# Substitutions at a Nanobody Interface, Worked Through One Trial at a Time

## The surface being covered

The target is a Secretion system C-terminal sorting domain-containing protein from unclassified Bacteroidota. Domains of this family typically mark a protein for export from the cell. The surface the binder covers is built mostly from strands. Oily and aromatic side chains (V24, Y26, I52, L54, I57, I66, F67) lie among charged ones (E21, R22, E56, E65, K68), and a short loop, D27 to G30, borders them.

The complete target sequence is: MALSPNPALNVVKVLNAQEVERVVFYDTLGRKLASFTQDFETLEISNLPKGILLVEIGTLQGQTEIFKLLKI

The binder is a nanobody, a single antibody domain that binds mainly through three loops, CDR1 to CDR3. Its residues are numbered sequentially along the chain. The starting sequence is: QVKLEESGGGLVQAGRSLRLSCAASEHLGNYKAVGWFRQAPGKERESVAVIFVEFDLLSYADSVKGRFTISRDNAKKTLYLQMNSLKPEDTAVYYCAAMEGLFYPGDSWGQGTQVTVSS

The predicted pose of the binder on its target:
């Protein structure tokens, strides 16, 4: 799985998202900024703060991947 | 299940320094993130400093930037927090945590060490 684009302005998509059940955005201090359970090809993030965000992607099989995203 | 034990807290005058230690029963490199959190009376627990292991990324709360330094010694399974230029506002119970996911609360917390900064 991967996120595109990075850096991101307003929208992010999850590449190869067939098994994804959730995507959660955090700041680097652990505050949850947004959570998505559908539409993983068009995650709307324009309202999220600029800077480094941490993106947790959870799968239906219980696997978790963490990505670093630069929000601009 | 990792066991964590904080030490190094105490009563200090404002402007002085303390170094906190957190001894872990497992290698800290096994976790996605390790860090220090604090809770003042009547306040929510807040992040102070975190190492995101996979990214080699350090993060600090704005209130401690330039004064506190997080570090770890993997061979000793120990996490450190060097706290310089302490202020009364830093008074809190300080906890270390080892996190298998991002910021999950759970049994991966220590019991805490009290830091009290007097003016």

In the starting design, F52, F55, L57 and S59 of CDR2 lie along T28, I52, L54 and I66 to K68 of the target. L102, F103 and Y104 of CDR3 reach Y26, L29, G30, L54, E56 and I66. K32 of CDR1 rests on I66, and the framework residue S47 holds L29.

Every structure and every outcome below is computed; nothing has been measured. Each trial starts from the current lead, the best design so far.

## 1. Trial 1: F to W at position 52

The substitution is F to W at position 52, in CDR2. It is predicted to be helpful, and the new design becomes the current lead. F52 touches the target's T28 and L54. W52 covers both, adds Y26, G30 and I66, and hydrogen-bonds to the backbone of T28. A likely reason is that tryptophan offers a larger aromatic surface plus a polar N–H group. The whole pose shifts, however, so the gain may not belong to this side chain alone: V50 picks up L29, while L57 loses I52 and S59 loses its bond to the T28 backbone.

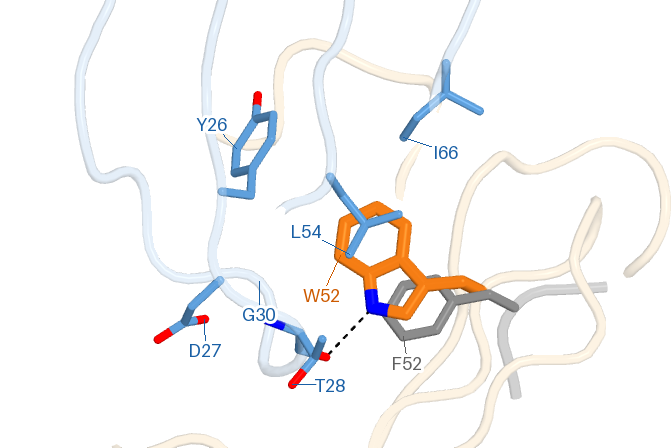
F52W in close-up, with the old side chain gray, the new one orange, and target residues Y26, D27, T28, G30, L54 and I66 blue. Throughout, dashed lines are the polar contacts of just the one model drawn; the description keeps to bonds found in a majority of the models.

## 2. Trial 2: S to L at position 59

Position 59, at the far end of CDR2, changes from S to L. This is predicted to be severely harmful, so the current lead stays. In the lead, S59 hydrogen-bonds to the target's T28 and rests against it. With L59 the model settles on no reliable placement, so no new contacts can be read. Leucine is bulkier than serine and cannot hydrogen-bond through its side chain; either difference could matter here.

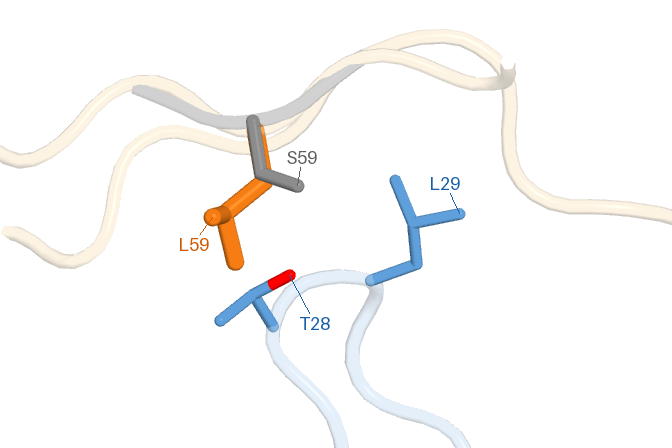
S59L laid onto the earlier design's pose, beside target residues T28 and L29.

## 3. Trial 3: S to I at position 59

The same serine now becomes isoleucine. Again the substitution is predicted to be severely harmful, and the current lead is kept. The contacts at stake are the same, a hydrogen bond to T28 and packing against it, and again no trustworthy pose emerges. Isoleucine shares leucine's bulk and lack of polarity, so this trial cannot say which of the two is the problem.

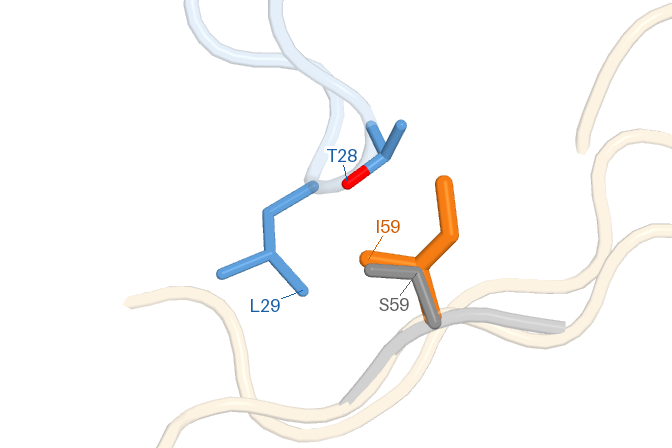
S59I laid onto the earlier design's pose, beside target residues T28 and L29.

## 4. Trial 4: S to H at position 59

Histidine replaces S59, bringing a side chain that is large but able to hydrogen-bond. Even so, the change is predicted to be severely harmful, and the current lead remains. The model gives no dependable placement for this variant either. Since a polar side chain fares as badly as the oily ones, size looks like the more probable obstacle beside T28, though without a reliable pose this stays an inference.

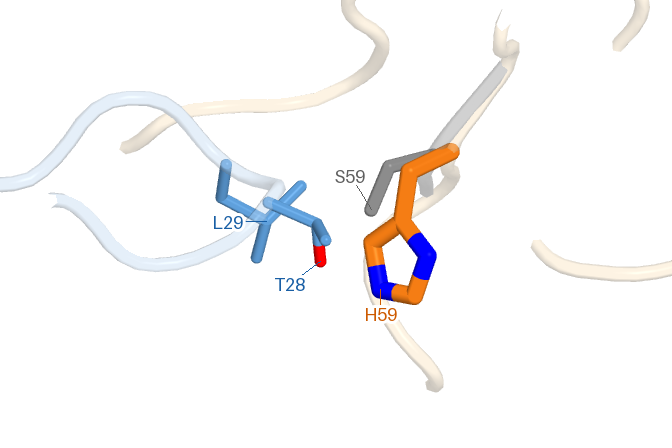
S59H in close-up, with target residues T28 and L29.

## 5. Trial 5: W to I at position 52

This trial returns to position 52 and replaces W with I. The substitution is predicted to be harmful, and the lead keeps its tryptophan. W52 spans Y26, T28, G30, L54 and I66 and bonds to the T28 backbone; I52 keeps only L54. Nearby, L102 gains L54 and I66, and F103 gains L29, but these do not appear to make up the loss. Isoleucine is smaller, is not aromatic and has no polar group to offer the loop.

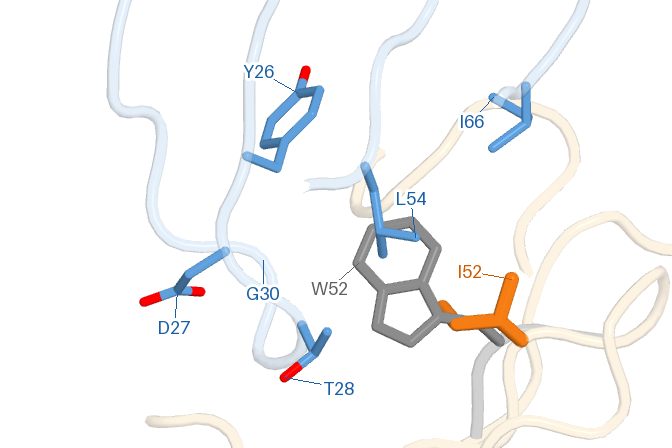
W52I in close-up, with target residues Y26, D27, T28, G30, L54 and I66.

## 6. Trial 6: K to D at position 32

In CDR1, K becomes D at position 32, which reverses the charge. The predicted effect is harmful, and the current lead is unchanged. K32 hydrogen-bonds to the backbone of the target's T64 and packs against that residue. D32 loses both contacts and sits close to E56, another negative charge. Repulsion between the two acids is a reasonable explanation.

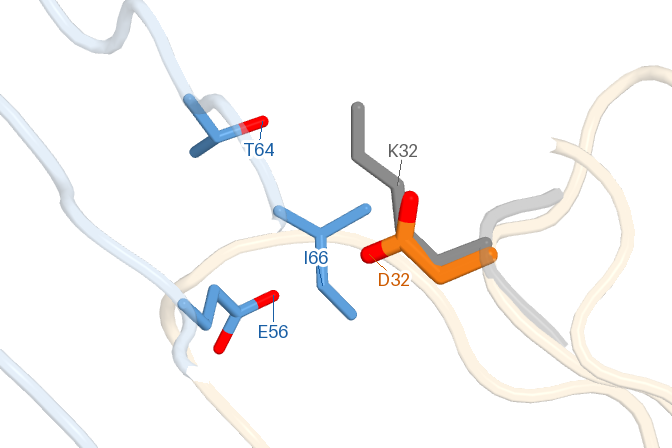
K32D in close-up, with target residues E56, T64 and I66.

## 7. Trial 7: F to L at position 55

Here F gives way to L at position 55, in CDR2. The substitution is predicted to be harmful and is not carried forward. F55 lies across L54, I66, F67 and K68 of the target, whereas L55 reaches only L54. L57 gains L54, and S59 recovers a bond to the T28 backbone, yet the design still falls behind. Leucine is oily too, so the loss probably reflects its smaller, non-aromatic surface.

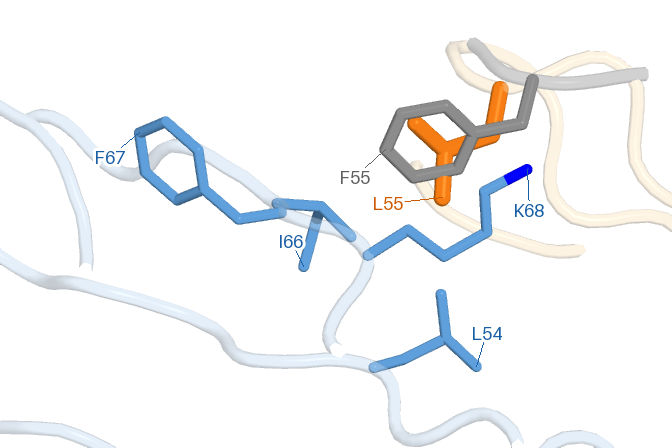
F55L in close-up, with target residues L54, I66, F67 and K68.

## 8. Trial 8: G to S at position 101

In CDR3, G becomes S at position 101. This is predicted to be helpful, and the design becomes the current lead. G101 has no side chain to offer and only brushes Y26 and E56. S101 hydrogen-bonds to E56, a fitting match between a small hydroxyl and an acid. Other contacts move as well: K32 gains I66, the backbone of L102 bonds to Y26, and F103 trades G30 for R22, while W52 lets go of Y26.

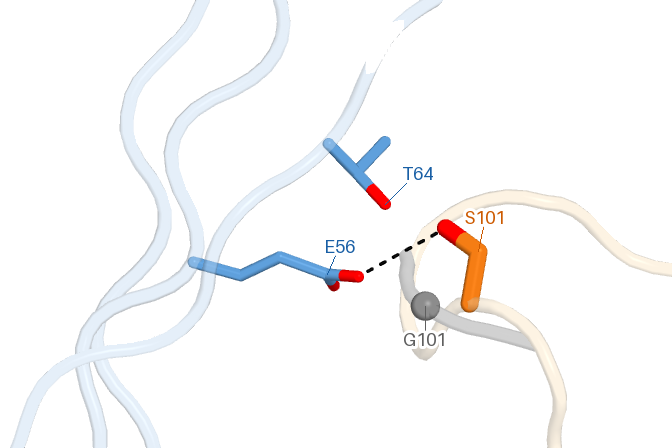
G101S in close-up, with target residues E56 and T64.

## 9. Trial 9: S to Y at position 59 with F to W at position 103

Two substitutions come together: S to Y at position 59 and F to W at position 103, in CDR3. The pair is predicted to be severely harmful, and the current lead stands. In the lead, S59 bonds to T28, while F103 packs against R22, V24, E56, I57, G58 and T64 and bonds to E56 through its backbone. The model finds no reliable pose for the double variant. Both new side chains are larger than the old, but the trial cannot divide the blame.

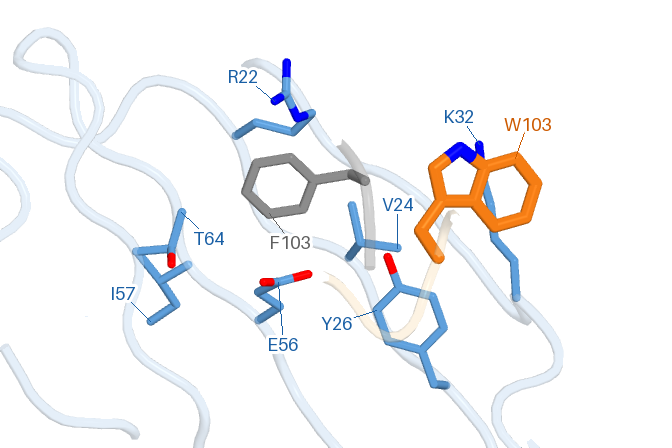
F103W laid onto the earlier design's pose, among target residues R22, V24, Y26, E56, I57 and T64.

## 10. Trial 10: W to Y at position 52 with L to Y at position 102

Tyrosine enters twice, replacing W52 in CDR2 and L102 in CDR3. Together the substitutions are predicted to be severely harmful, and neither is kept. Y52 retains the bond to the T28 backbone and the contacts with T28 and L54, but loses G30 and I66. Y102 touches I66 and gives up both its packing on Y26 and its backbone bonds to Y26 and E56. K32 also loses its hold on T64 and I66. New contacts from S59 to the T28 backbone and from F103 to Y26 do not offset this. The two effects cannot be separated.

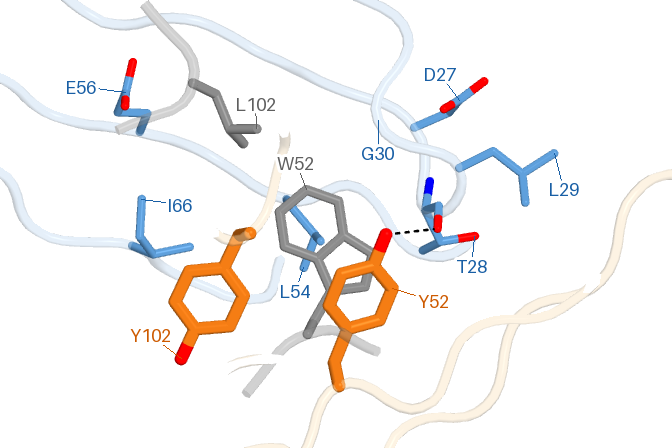
W52Y and L102Y in close-up, with target residues D27, T28, L29, G30, L54, E56 and I66.

## 11. Trial 11: E to R at position 100 with F to L at position 103

This pair, both in CDR3, is E to R at position 100 and F to L at position 103. It is predicted to be helpful, and the design becomes the current lead. E100 has no steady contact with the target; R100 just grazes E56. L103 gives up G58 and T64 but keeps R22, V24, E56 and I57, along with the backbone bond to E56. Y104 now rests on T64, and S59 regains the T28 backbone. Removing a negative charge near E56 may help, but the credit cannot be split between the two changes.

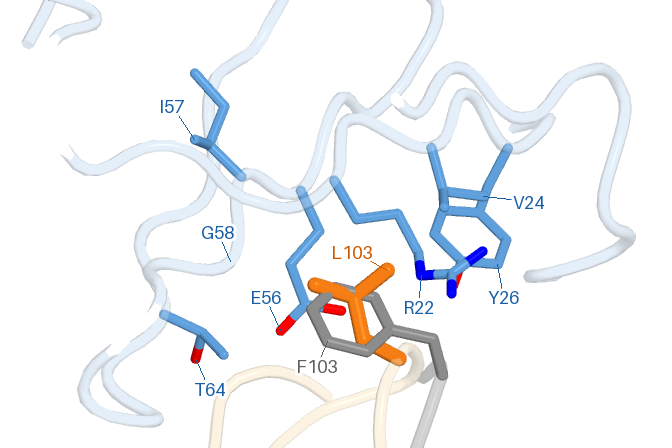
F103L in close-up, with target residues R22, V24, Y26, E56, I57, G58 and T64.

## 12. Trial 12: Y to R at position 104

Y becomes R at position 104, near the end of CDR3. The substitution is predicted to be harmful, so the current lead continues. Y104 packs on the target's T64. R104 moves to G62 instead, packing there and hydrogen-bonding to its backbone, while L57 loses I52. On paper this looks close to an even trade, and the contacts alone do not explain the poorer result.

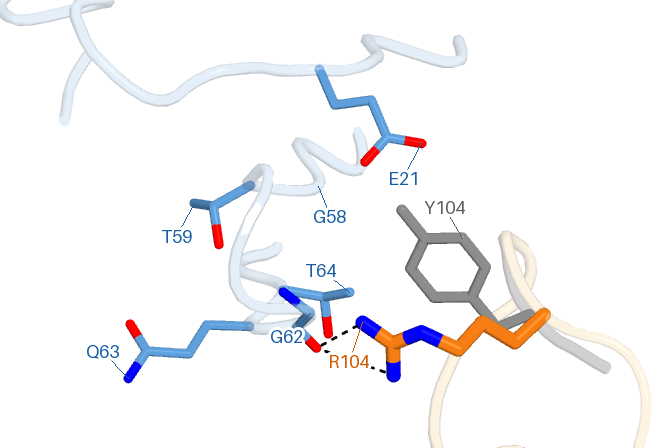
Y104R in close-up, with target residues E21, G58, T59, G62, Q63 and T64.

## 13. Trial 13: L to T at position 103

At position 103, L now becomes T. This is predicted to be severely harmful, and the lead keeps L103. The variant is not short of hydrogen bonds: T103 reaches Y26 and E56 through both its side chain and its backbone. What it loses is packing, keeping R22 but not V24, E56 or I57. Y104 turns to R22, and K32 loses its bond to T64 and its contact with E65. Threonine is smaller and more polar than leucine, so the missing oily contact is the likelier cause.

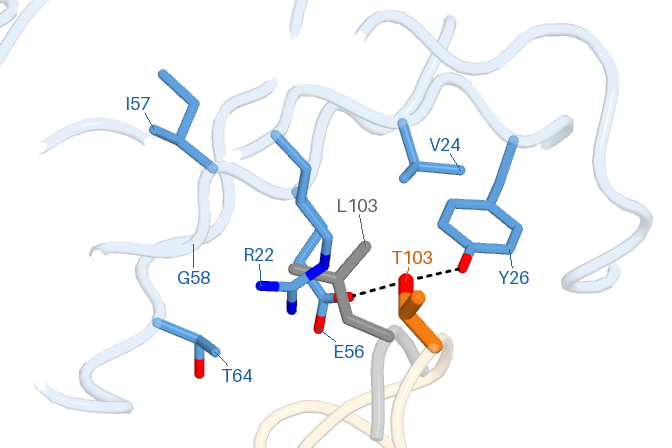
L103T in close-up, with target residues R22, V24, Y26, E56, I57, G58 and T64.

## 14. Trial 14: K to R at position 32 with Y to R at position 104

Two arginines arrive together, replacing K32 and Y104. The pair is predicted to be harmful, and the current lead is retained. R32 looks well placed: it forms a salt bridge with E56, bonds to T64 and its backbone, and still packs on E65 and I66. R104 again leaves T64 for G62, and S59 loses the T28 backbone. Y104R was also predicted to be harmful alone, so it may account for the result; K32R remains untested by itself.

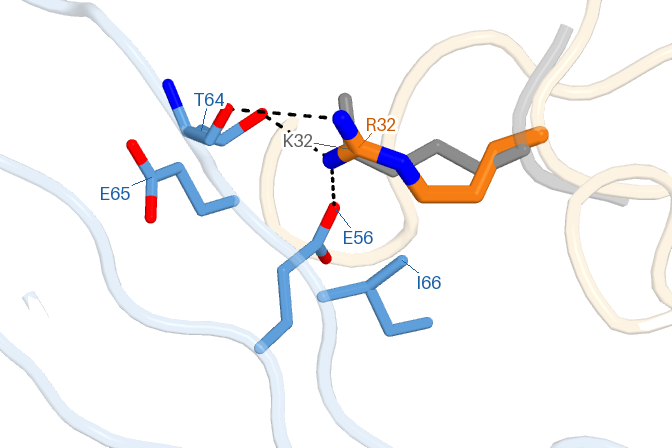
K32R in close-up, with target residues E56, T64, E65 and I66.

## 15. Trial 15: F to Q at position 55 with R to H at position 100

This trial combines F to Q at position 55 with R to H at position 100. The pair is predicted to be harmless, leaving the design about level with the current lead, which is kept. Q55 still packs on L54 but swaps its contacts with I66, F67 and K68 for a hydrogen bond to the I66 backbone. That bond may compensate for the lost aromatic surface. H100 only skims T64, much as R100 skims E56. K32 gains the T64 backbone but no longer packs on T64 or E65.

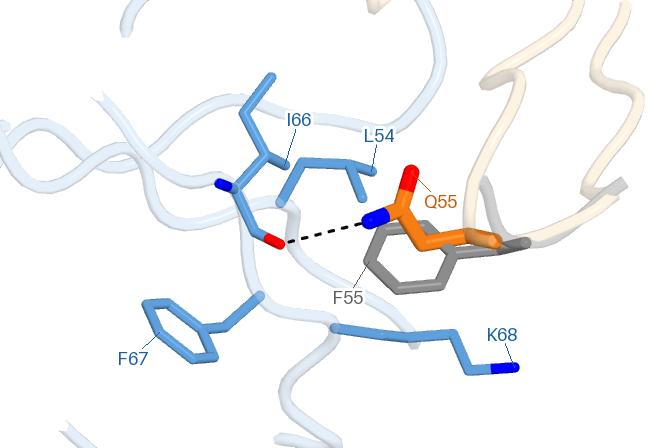
F55Q in close-up, with target residues L54, I66, F67 and K68.

## 16. Trial 16: S to R at position 59

Arginine, long and positively charged, replaces S59. The substitution is predicted to be severely harmful, and the current lead is unchanged. S59 bonds to T28 through both that residue's side chain and its backbone. R59 still lies against T28 but makes neither bond, and L57 loses I52. As with histidine, a polar group does not rescue a large side chain here, which again suggests that this place suits a small one.

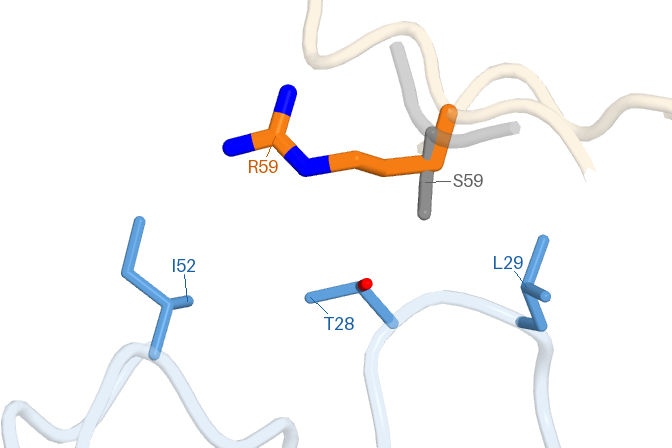
S59R in close-up, with target residues T28, L29 and I52.

## 17. Trial 17: S to R at position 101

In CDR3, S becomes R at position 101. It is predicted to be severely harmful, and S101 stays in the lead. The hydrogen bond from S101 to E56 disappears, and R101 packs on T64 instead, where K32 and Y104 both lose their contacts. Opposite charge alone might have favored arginine near E56, so its much greater size is the more plausible problem.

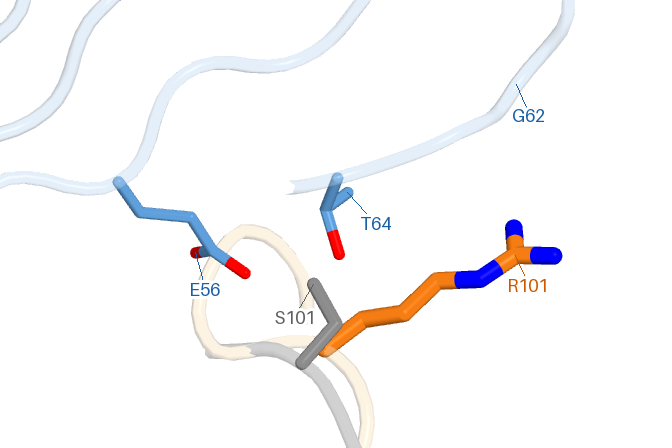
S101R in close-up, with target residues E56, G62 and T64.

## 18. Trial 18: L to S at position 103

Serine takes the place of L103. The change is predicted to be severely harmful and goes no further. L103 packs on R22, V24, E56 and I57 and bonds to E56 through its backbone. S103 keeps none of this and makes one hydrogen bond, to R22. K32 loses T64 and E65, and Y104 loses T64. Like threonine, serine is too small and polar to replace leucine's oily surface, which is probably what counts.

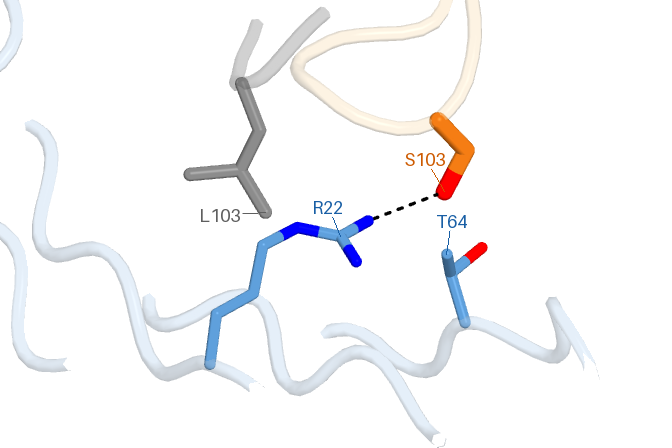
L103S with the old binder laid onto the new pose, beside target residues R22 and T64.

## 19. Trial 19: A to L at position 33

The substitution is A to L at position 33, in CDR1. It is predicted to be helpful, and the design becomes the current lead. The contacts say little about why. A33 has no steady contact with the target, L33 only grazes G30, and L57 loses I52. Any benefit may arise within the binder, but nothing here demonstrates that.

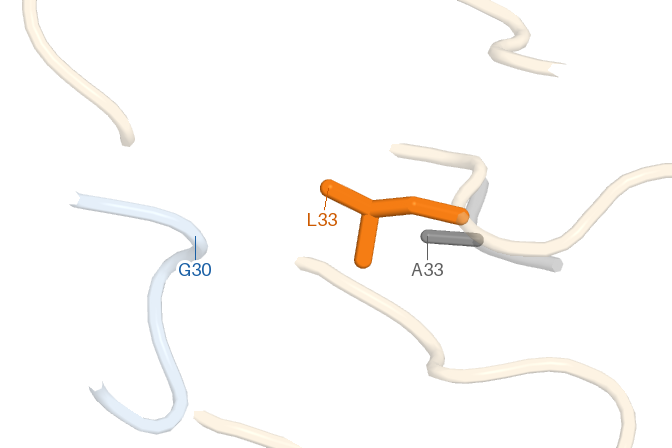
A33L in close-up, with target residue G30.

## The final design

The last lead is the best design overall, and it is predicted to be far better than the starting one. It carries F52W, A33L, E100R, G101S and F103L. Its full sequence is: QVKLEESGGGLVQAGRSLRLSCAASEHLGNYKLVGWFRQAPGKERESVAVIWVEFDLLSYADSVKGRFTISRDNAKKTLYLQMNSLKPEDTAVYYCAAMRSLLYPGDSWGQGTQVTVSS

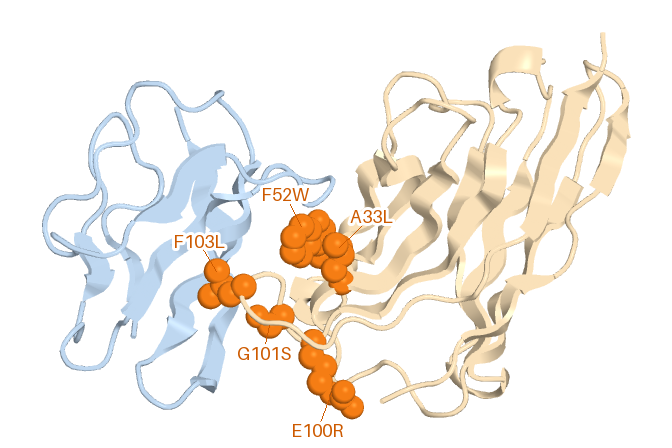
The whole final complex, with the target pale blue, the binder pale orange, and the side chains that differ from the start shown as orange spheres.

## What this target wants from a binder

The predictions favor a broad aromatic side chain at position 52, where the target's T28 and G30 meet L54 and I66. Tryptophan outperforms phenylalanine and isoleucine there; tyrosine was tried only alongside another change. Position 55 covers L54 and I66 to K68. Phenylalanine is preferred to leucine, while glutamine, tested with a second substitution, holds level.

Position 59 calls for something small that can hydrogen-bond to T28. Leucine, isoleucine, histidine and arginine all do much worse than serine, and tyrosine appears only in a pair that fails. Position 101 also favors serine, which bonds to E56: glycine lacks that bond, and arginine is far worse.

Position 103 needs an oily side chain against R22, V24 and E56. Threonine and serine are both strongly disfavored, even when they form new hydrogen bonds. Leucine is carried forward from phenylalanine, but it arrived with E100R, so its own share is unknown.

At position 32, a positive charge suits the acidic neighborhood of E56 and E65, and aspartate should be avoided. Lysine is the proven choice within these predictions, with arginine unresolved. At position 104, tyrosine on T64 is favored over arginine. Leucine at position 33 is favored too, for reasons the contacts do not show.

Two broader lessons follow. New hydrogen bonds do not reliably repay lost oily packing, and bulk is risky wherever a small residue already fits closely. Contact counting also has limits: L57 loses I52 in designs that improve as well as in designs that decline. All of this describes what the predictions favor, and only experiments can show whether any of these designs binds.